# Mutating a nanobody against a DUF1287 domain protein

The target, a DUF1287 domain-containing protein from Verrucomicrobiales: MLRLHNALIVIFCLASCSVHPSDFTREQRKTIAATRWQIGKTTSYNPSYQRLKYPKGDVPIEGGVCTDVIIRTLRKGHKIDLQKEIHEDMAAHFELYPPLWGLTTPDYNIDHRRVPNIQTYLSRMGWNLPIDQIKTNYQPDDIITCAIGGVTPHIMIVSDRKGISGHWALIHNVAIGVIENDVLFNEKITAPLTGHCRISNKPL

The starting binder, a nanobody of 116 residues: EVQLVESGGGQVETGGSLRLSCQASGSNFDDYIMAWFRQRPGKEREFVATIPPVSGGTTYGSSVKGRFTISRDNAKSTVYLQMNSLKPEDTAVYYCYAWKNGRRSWGQGTQVTVSS

Backbone model:
């Protein structure tokens, strides 16, 4: 009787170590929680230019654009203020950022709210990864960018939930607020992919 | 890196048209954001137009929007600026610009002069 009890305890410990959601890191779980928290709170898409407080400026939580999902995720989940980080990097290295909007100087109201600027910042930090269609190269917490209809820059966060396709779902705001859906390799929505980034737990 | 050579500058009357070309050589042209800038007499260099590597997404400076068109031919490694309804205020040195992942190149510039 005692040996069977001890064997059950050992089996239980090994099983709990191998199957728990702890297959994701604490940092991944913080990202997903902060991103998913926005569902039901950010319920509209608003592309209007707005003057923001600096640092730590935000538009009203009820709206935003696709980039605000990432900005709010990093602020809430990781105490990273992309408004400040991107604006300061652009102020020091303006010519290294994409020349897409006719600006001659940085603008802290919008620098961080542009997909190509986020891509450039993350690449400058060494967090860019290869882009491919191999599903096992993507994991929760990853930041994905694409060109909707081949034209419109878009940015999304990889979820910890799989869709019917067997791929990770994405959390993003396309048009009607923050949603979580199965579009990672959808040819009509996320093709072509233009970026893949992973903010690692490397110390700053 | 990429080297850029502009051509097609010259003198034209007000209301006229001119097409600038910028030939690129070196690295993979298809991956570059291409742009035109200009420097008017006594002014700072200013943005004119940009075209990303993929189709669509062109952007224009407010003073040229509706009159100028940027385009690219990746097979010829060339970017164009079609300038219509030219005004004396468009008199400037026009610069081709290439940008890829923080790497940037400028052309030497081509003079455009719009006479009254």
């Amino acid at each position: 009787m005692l040996r069977l009890h001890n064997a059950l305890i050992v089996i239980f410990c090994l099983a709990s170590c191998s199957v728990h959601p702890s297959d994701f890191t604490r940092e991944q779980r913080k990202t997903i929680a902060a991103t998913r928290w926005q569902i039901g709170k950010t319920t509209s898409y608003n592309p209007s230019y707005q003057r923001l407080k600096y640092p730590k400026g935000d538009v009203p939580i009820e709206g935003g654009v696709c980039t605000d999902v990432i900005i709010r995720t990093l602020r809430k989940g990781h105490k990273i203020d992309l408004q400040k980080e991107i604006h300061e990097d652009m102020a020091a290295h303006f010519e290294l950022y994409p020349p897409l909007w006719g600006l001659t100087t940085p603008d802290y109201n919008i620098d961080h709210r542009r997909v190509p600027n986020i891509q450039t910042y993350l690449s400058r930090m060494g967090w860019n990864l290869p882009i491919d269609q191999i599903k096992t190269n993507y994991q929760p917490d990853d930041i994905i960018t694409c060109a909707i209809g081949g034209v419109t820059p878009h940015i999304m966060i990889v979820s910890d939930r799989k869709g019917i396709s067997g791929h990770w779902a994405l959390i993003h705001n396309v048009a009607i607020g923050v949603i979580e859906n199965d579009v990672l390799f959808n040819e009509k929505i996320t093709a072509p992919l233009t970026g893949h980034c992973r903010i690692s737990n490397k110390p700053l | 890196e990429v080297q850029l050579v502009e051509s097609g500058g010259g003198q034209v009357e007000t209301g006229g048209s001119l097409r600038l070309s910028c030939q690129a050589s070196g690295s993979n042209f298809d991956d570059y954001i291409m742009a035109w800038f200009r420097q008017r007499p006594g002014k700072e260099r200013e943005f004119v137009a940009t075209i990303p590597p993929v189709s669509g997404g062109t952007t224009y400076g407010s003073s040229v929007k509706g009159r100028f068109t940027i385009s690219r031919d990746n097979a010829k490694s060339t970017v164009y600026l079609q300038m219509n309804s030219l005004k004396p205020e468009d008199t400037a040195v026009y610069y081709c610009y290439a940008w890829k992942n923080g790497r940037r190149s400028w052309g030497q510039g081509t003079q455009v002069t719009v006479s009254s």

The site spans target residues E95 to G102, which run from a helix into a loop, along with helical P116, Q119, T120 and S123, loop residues N128 and I131, and strand residues V151, T194 and G195. Numbering is sequential along each chain and follows no antibody scheme.

All structures and binding outcomes here are computed, not measured. Each trial mutates the reference, meaning the best design so far. The first reference is the starting nanobody, which the modelling cannot place reliably on the target.

## Position 33 and the three CDR loops

Trial 1. Is I33->V/T59->V likely to improve, impair or maintain binding?

Result: Likely impairs. The mutations shorten a CDR1 side chain and remove a CDR2 hydroxyl. Neither design docks convincingly, so no contacts explain the drop.

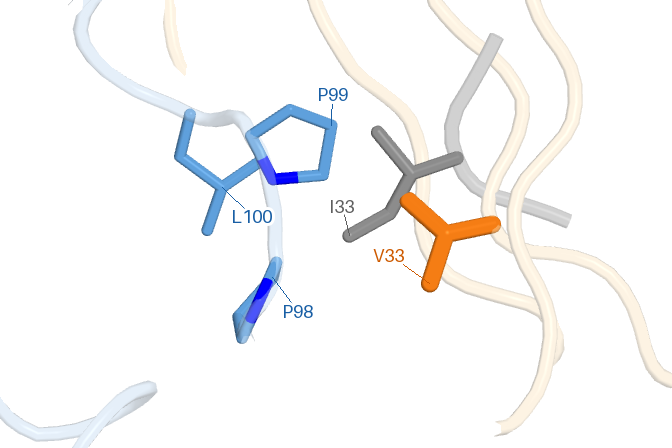
I33->V with target P98, P99 and L100; close-ups show the old side chain in gray, the new one in orange and target residues in blue. These views use one predicted model apiece and draw its polar contacts as dashes; the text follows the consensus of the predictions, so the two can differ.

Trial 2. Up, down or flat: where does I33->L send predicted binding?

Result: Down. Leucine keeps the size of isoleucine but moves its branch away from the backbone. The placement stays uncertain and offers no explanation.

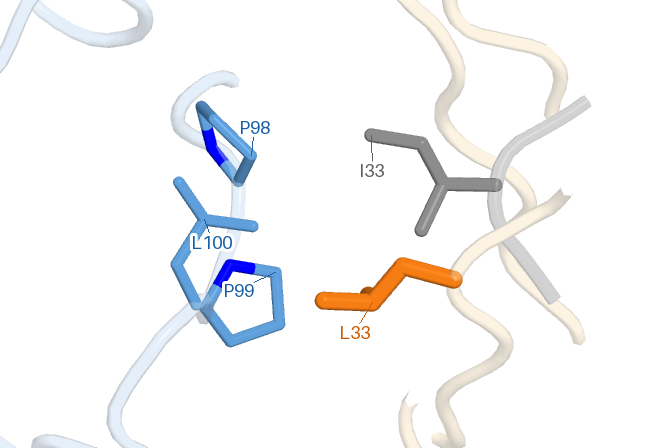
I33->L with target P98, P99 and L100.

Trial 3. If G57->S/K100->Y/N101->S were the only difference from the reference, would predicted binding stay the same?

Result: No, it would decrease. CDR2 loses a flexible glycine, while CDR3 trades a charge for a ring and an amide for a hydroxyl. With no dependable complex, the blame cannot be assigned.

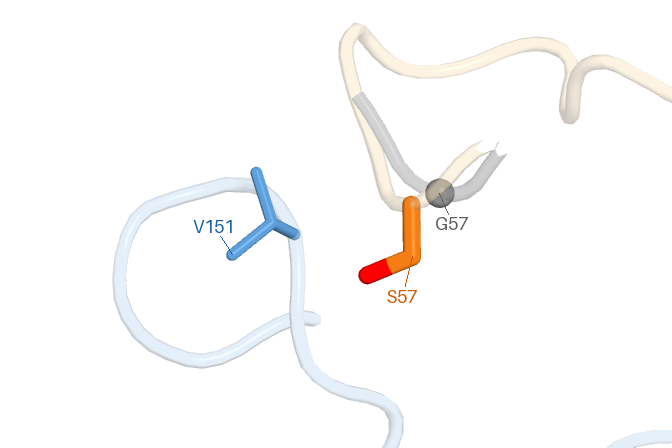
G57->S with target V151.

Trial 4. On a budget that covers only predicted improvements, does I33->T/G56->R/T59->L qualify?

Result: It doesn't; predicted binding goes down. CDR1 becomes more polar, and CDR2 gains a charge and a hydrophobic side chain. Again there are no trustworthy contacts to read.

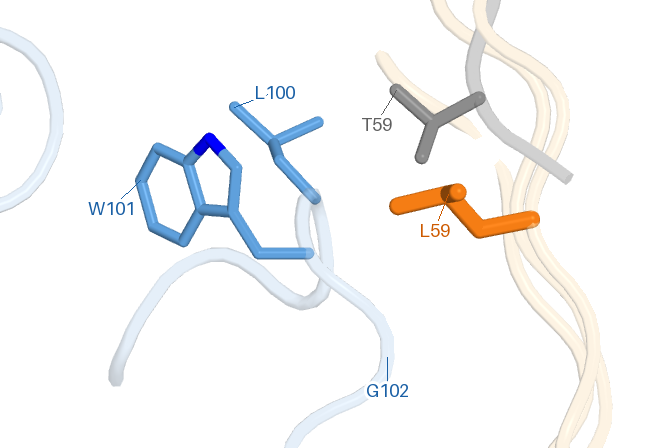
T59->L with target L100, W101 and G102.

Trial 5. Would you expect I33->V/K100->Y/R104->P to improve, impair or maintain binding?

Result: Likely improves, by a large margin, and this variant becomes the reference. A well-defined complex appears. Binder V33 rests against target L100, while in CDR3, P104 lies against target L96 and Y100 grazes target I131.

Replacing two long, charged side chains with rings plausibly suits these hydrophobic partners, and proline may also stiffen CDR3. No mutation earns the credit alone, and both I33->V and K100->Y have already appeared in losing combinations.

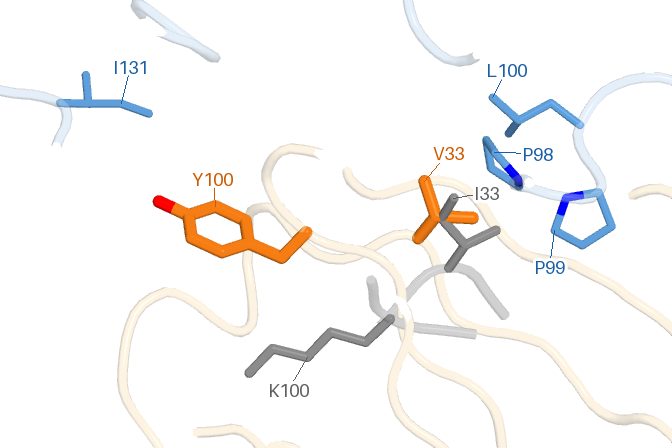
I33->V and K100->Y with target P98, P99, L100 and I131.

## Around the target's proline loop and V151

Trial 6. Does T50->K/Y97->I move predicted binding up, down or leave it flat?

Result: Down, sharply. In the reference, binder T50 in CDR2 sits against target P99. Binder Y97 in CDR3 lies on target P98 and P99 and hydrogen-bonds to the backbone of target L96 and Y97.

Isoleucine has neither the ring nor the hydroxyl for that job, and lysine brings a long, charged chain to a nonpolar spot. Either could explain why the variant no longer docks reliably.

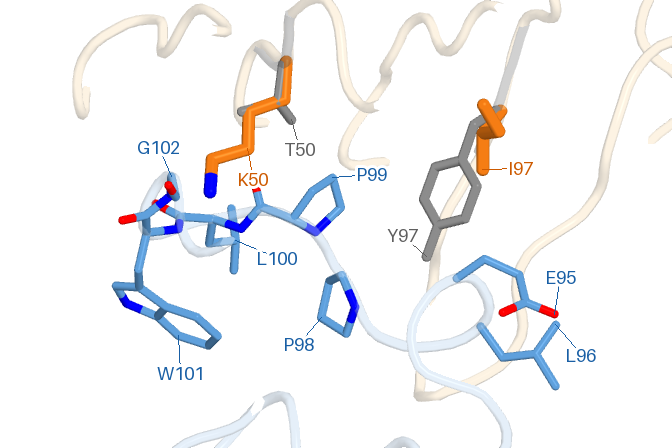
T50->K and Y97->I, laid onto the earlier design's pose, with target E95, L96 and P98 to G102.

Trial 7. With V54->G as the only change, would predicted binding stay the same?

Result: Yes, about the same, so the reference is unchanged. Binder V54 in CDR2 only brushes target G150 and V151, and glycine makes no lasting contact. So light a touch appears dispensable.

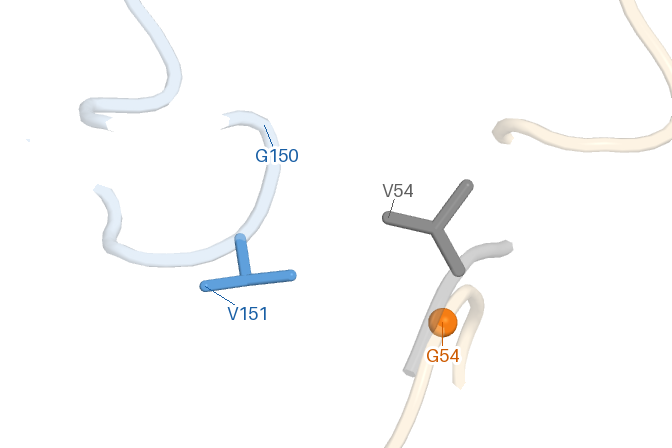
V54->G with target G150 and V151.

Trial 8. If only predicted gains are worth paying for, does V33->T qualify?

Result: It doesn't; predicted binding falls steeply. Threonine has nearly the shape of valine, with a hydroxyl in place of a methyl. That single difference, where the binder meets target L100, is enough to lose the defined pose. The leucine probably needs a nonpolar partner, since it offers a hydroxyl no side-chain hydrogen bond.

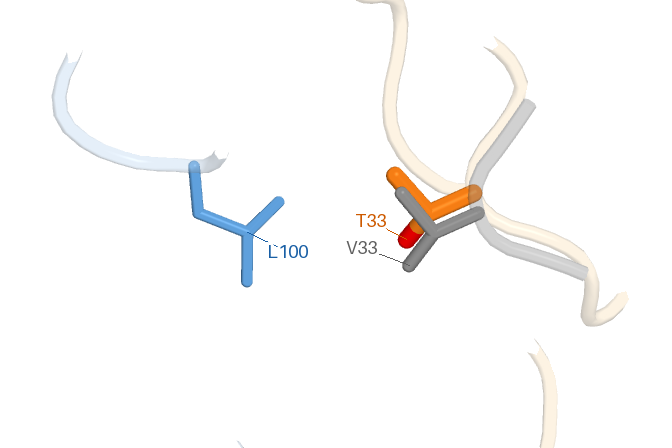
V33->T with target L100.

Trial 9. Is T50->R/Y97->R/N101->K likely to improve, impair or maintain binding?

Result: Likely impairs, severely. Positive charges replace both binder residues at the target's P98 and P99, as well as binder N101, which skims a patch including target Q119, I131 and T194. No convincing complex remains. Burying charge against prolines is probably costly, though the mutations cannot be separated.

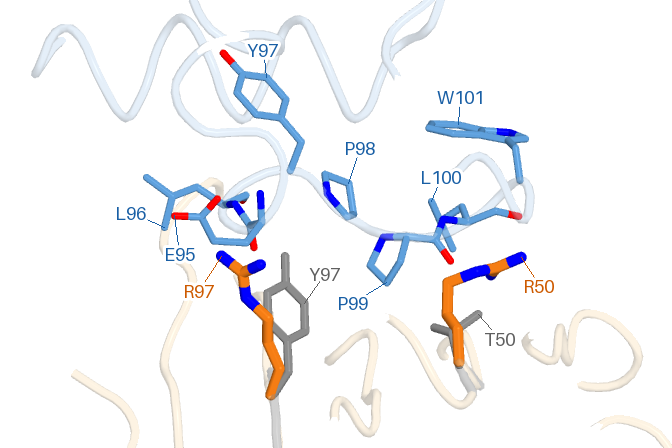
T50->R and Y97->R, laid onto the earlier design's pose, with target E95 to W101.

## CDR3 and the edge of CDR2

Trial 10. Up, down or flat: what does P52->A/N101->S do to predicted binding?

Result: Up, and both mutations enter the reference. Binder A52 in CDR2 touches target L100 as lightly as the proline does. In CDR3, the diffuse, glancing contacts of N101 give way to a hydrogen bond from S101 to the backbone of target T194. A short hydroxyl side chain seems to fit there, although the alanine may also help by relaxing CDR2.

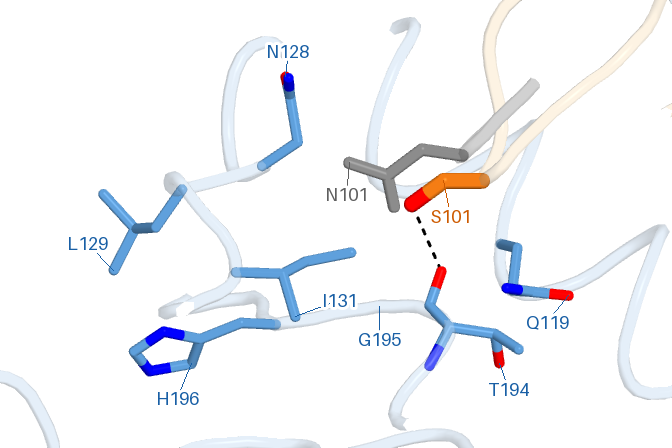
N101->S with target Q119, N128, L129, I131 and T194 to H196.

Trial 11. If Y97->A/W99->Y/P104->F were the only difference from the reference, would predicted binding hold steady?

Result: No, it would decrease, and the nanobody settles in a different pose. Binder A97 keeps none of the tyrosine's contacts with target L96 and P99. In the reference, binder W99 lies against target P98, P116 and Q119 and hydrogen-bonds to T120. Its replacement, Y99, bonds to target Q119 and leans on T194.

Binder F104 meets target A147, G150 and P192, whereas the proline meets L96. The new contacts apparently do not repay the loss of the original CDR3 fit.

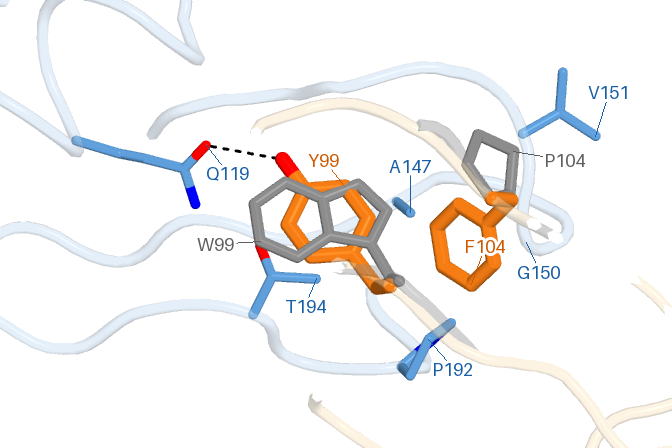
W99->Y and P104->F, with the old binder laid onto the new pose, beside target Q119, A147, G150, V151, P192 and T194.

Trial 12. Does V54->G/R103->V qualify for a budget reserved for predicted improvements?

Result: It qualifies; predicted binding goes up, and this is the new reference. Binder G54 gives up the contact that V54 now makes with target V151. Binder V103 in CDR3 grazes target S123 and N128, just as the arginine does, so the contacts do not explain the gain. V54->G was neutral alone, which points toward R103->V, but that test used an earlier reference.

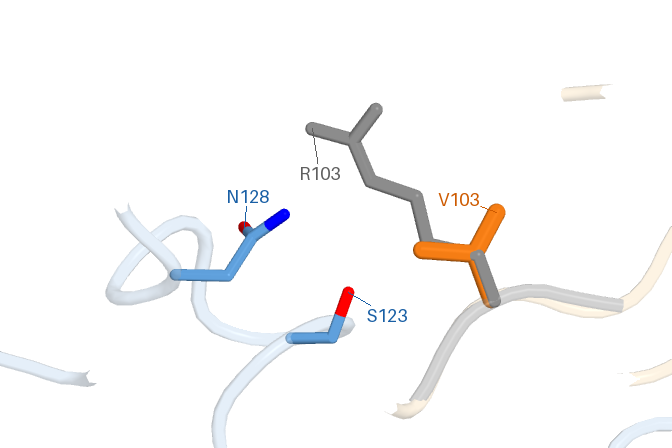
R103->V with target S123 and N128.

## Binder positions 50 and 97

Trial 13. Would you expect T50->F/Y97->M to improve, impair or maintain binding?

Result: Likely impairs, and heavily. In this reference, binder T50 both touches target P99 and hydrogen-bonds to its backbone, while binder Y97 holds the backbone of target L96 and Y97. Neither replacement can donate a side-chain hydrogen bond, and phenylalanine may crowd the proline. The docking becomes uncertain even without added charge.

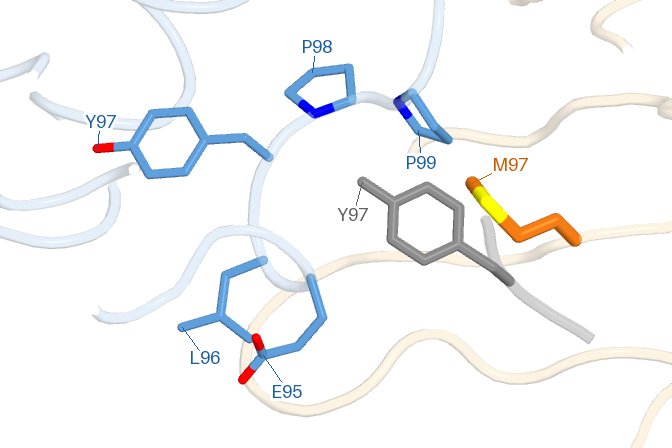
Y97->M with target E95 to P99.

Trial 14. Is predicted binding up, down or flat with T50->V/Y97->L/G102->A?

Result: Far down, with no reliable placement. Valine keeps the shape of binder T50 without its hydroxyl, and leucine lacks the ring and hydroxyl of binder Y97. Alanine may also constrain CDR3 where the backbone of binder G102 bonds to target S123. The loss fits a need for polar groups at the target's proline loop, but isolates none of the mutations.

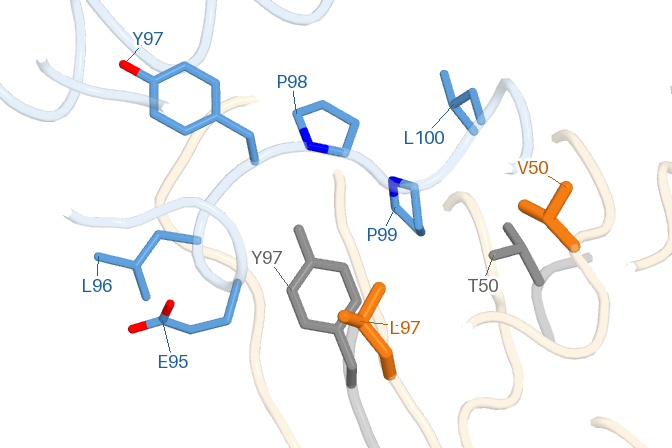
Y97->L and T50->V with target E95 to L100.

## Facing target L100 and I131

Trial 15. If V33->I/S101->N were the only change, would predicted binding stay the same?

Result: No, it would decrease. Both mutations restore starting residues. Binder I33 reaches target P98 as well as L100. Binder N101 bonds to the backbone of target L129 and rests on I131, in place of the serine's bond to T194. The larger side chains touch more of the target, but perhaps fit it less comfortably.

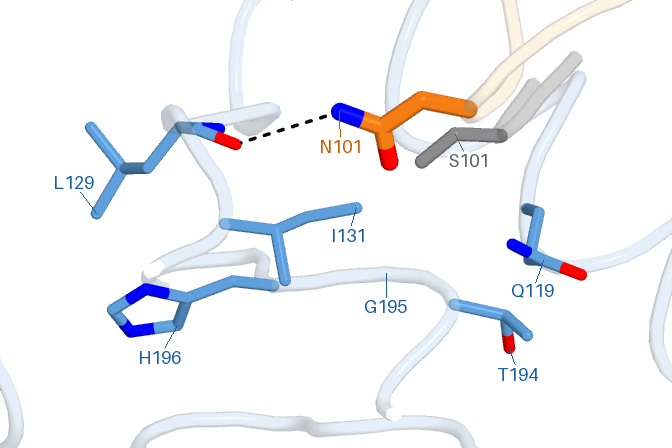
S101->N with target Q119, L129, I131 and T194 to H196.

Trial 16. With funds for predicted improvements only, does T59->I/Y100->F/S101->D qualify?

Result: It doesn't; predicted binding goes down. Binder I59 presses on target L100 and binder F100 on target I131, firming up faint contacts. Binder D101 also lies against I131, but the bond to target T194 is gone, as is the one from binder G102 to target S123. Those losses, and a charge beside a hydrophobic residue, may outweigh the closer packing.

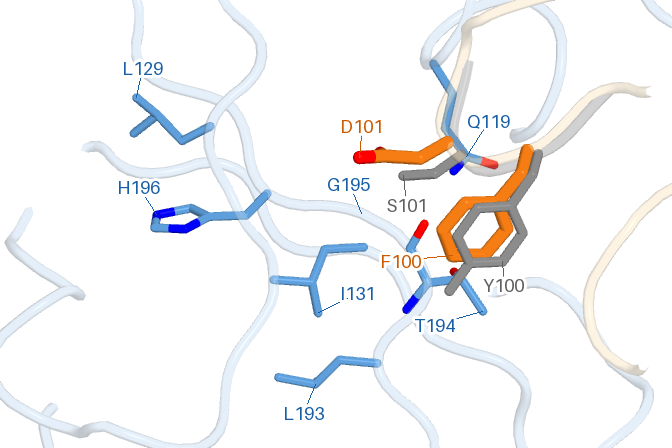
S101->D and Y100->F with target Q119, L129, I131 and L193 to H196.

Trial 17. Is V33->I/A52->P/P104->R likely to improve, impair or maintain binding?

Result: Likely impairs, greatly. These reversions alter two binder residues near target L100 and replace the proline against target L96, and the defined pose disappears. I33 still allows docking in trial 15, as does P52 in trial 5. Suspicion therefore falls on the charged, flexible R104, or on the combination.

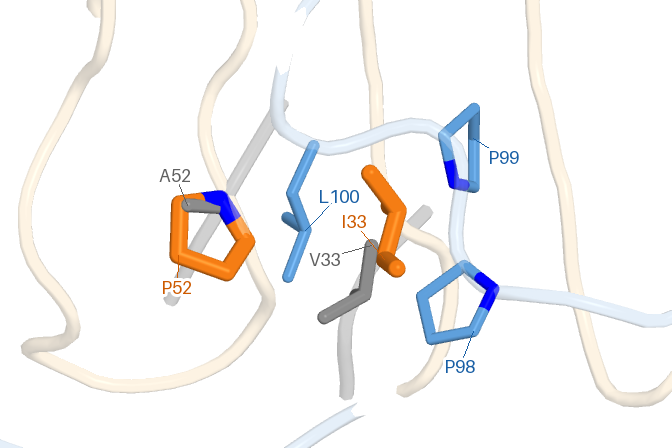
V33->I and A52->P with target P98, P99 and L100.

Trial 18. Up, down or flat: how does T59->V affect predicted binding?

Result: Up, and the mutation is kept. Binder V59 in CDR2 brushes target L100, W101 and G102 as the threonine does, and the bond from binder G102 to target S123 is lost, so the contacts do not explain the gain. A methyl may simply suit this nonpolar edge better than a hydroxyl. The same mutation is part of the losing pair in trial 1, which suggests that context matters.

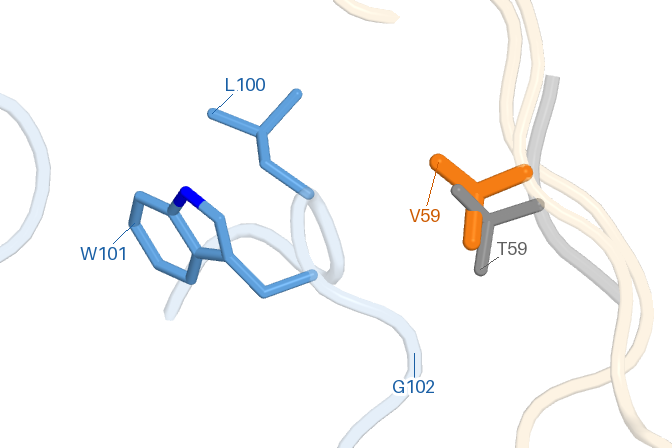
T59->V with target L100, W101 and G102.

## The whole interface

The best design overall comes from trial 18. It carries I33->V/P52->A/V54->G/T59->V/K100->Y/N101->S/R103->V/R104->P, has a confidently modelled interface, and is predicted to bind far better than the start.

Its sequence: EVQLVESGGGQVETGGSLRLSCQASGSNFDDYVMAWFRQRPGKEREFVATIAPGSGGTVYGSSVKGRFTISRDNAKSTVYLQMNSLKPEDTAVYYCYAWYSGVPSWGQGTQVTVSS

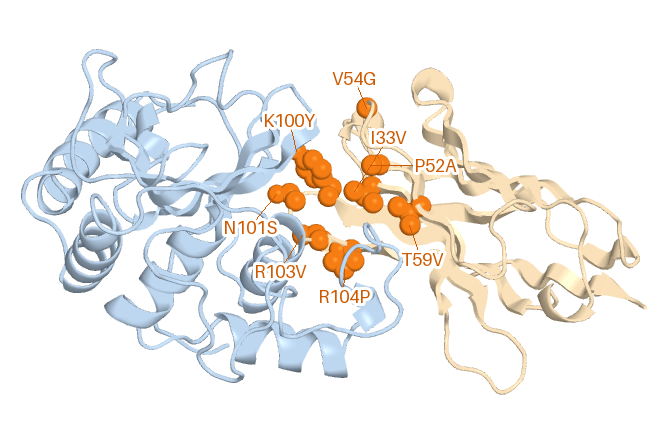
The final complex, with the target in pale blue, the binder in pale orange and side chains that differ from the start as orange spheres.

## What this target wants from a binder

The predictions favor a binder that wraps the target's L96 to L100 in nonpolar and aromatic surface while bonding to its backbone. Binder Y97 and T50 do both. Every variant that replaces the pair loses its pose, although neither is tested alone. Framework F37 and F47 also enclose target P99, and framework W106 rests on target E95.

Around that core, the models favor a small hydrophobic valine at binder position 33 for target L100, and proline at 104 for target L96. Tryptophan at 99 bridges target P98 and the helix bearing P116, Q119 and T120, while a short serine at 101 reaches the backbone of target T194. At the rim, valine is preferred to threonine at binder position 59, and position 54 needs no side chain.

The predictions argue against a hydroxyl at binder position 33 and, less directly, against charged or hydroxyl-free replacements at 50 and 97, asparagine or aspartate at 101, and arginine at 104. Extra contact alone is a poor guide, since variants that touch more of the target can still be predicted to bind less well.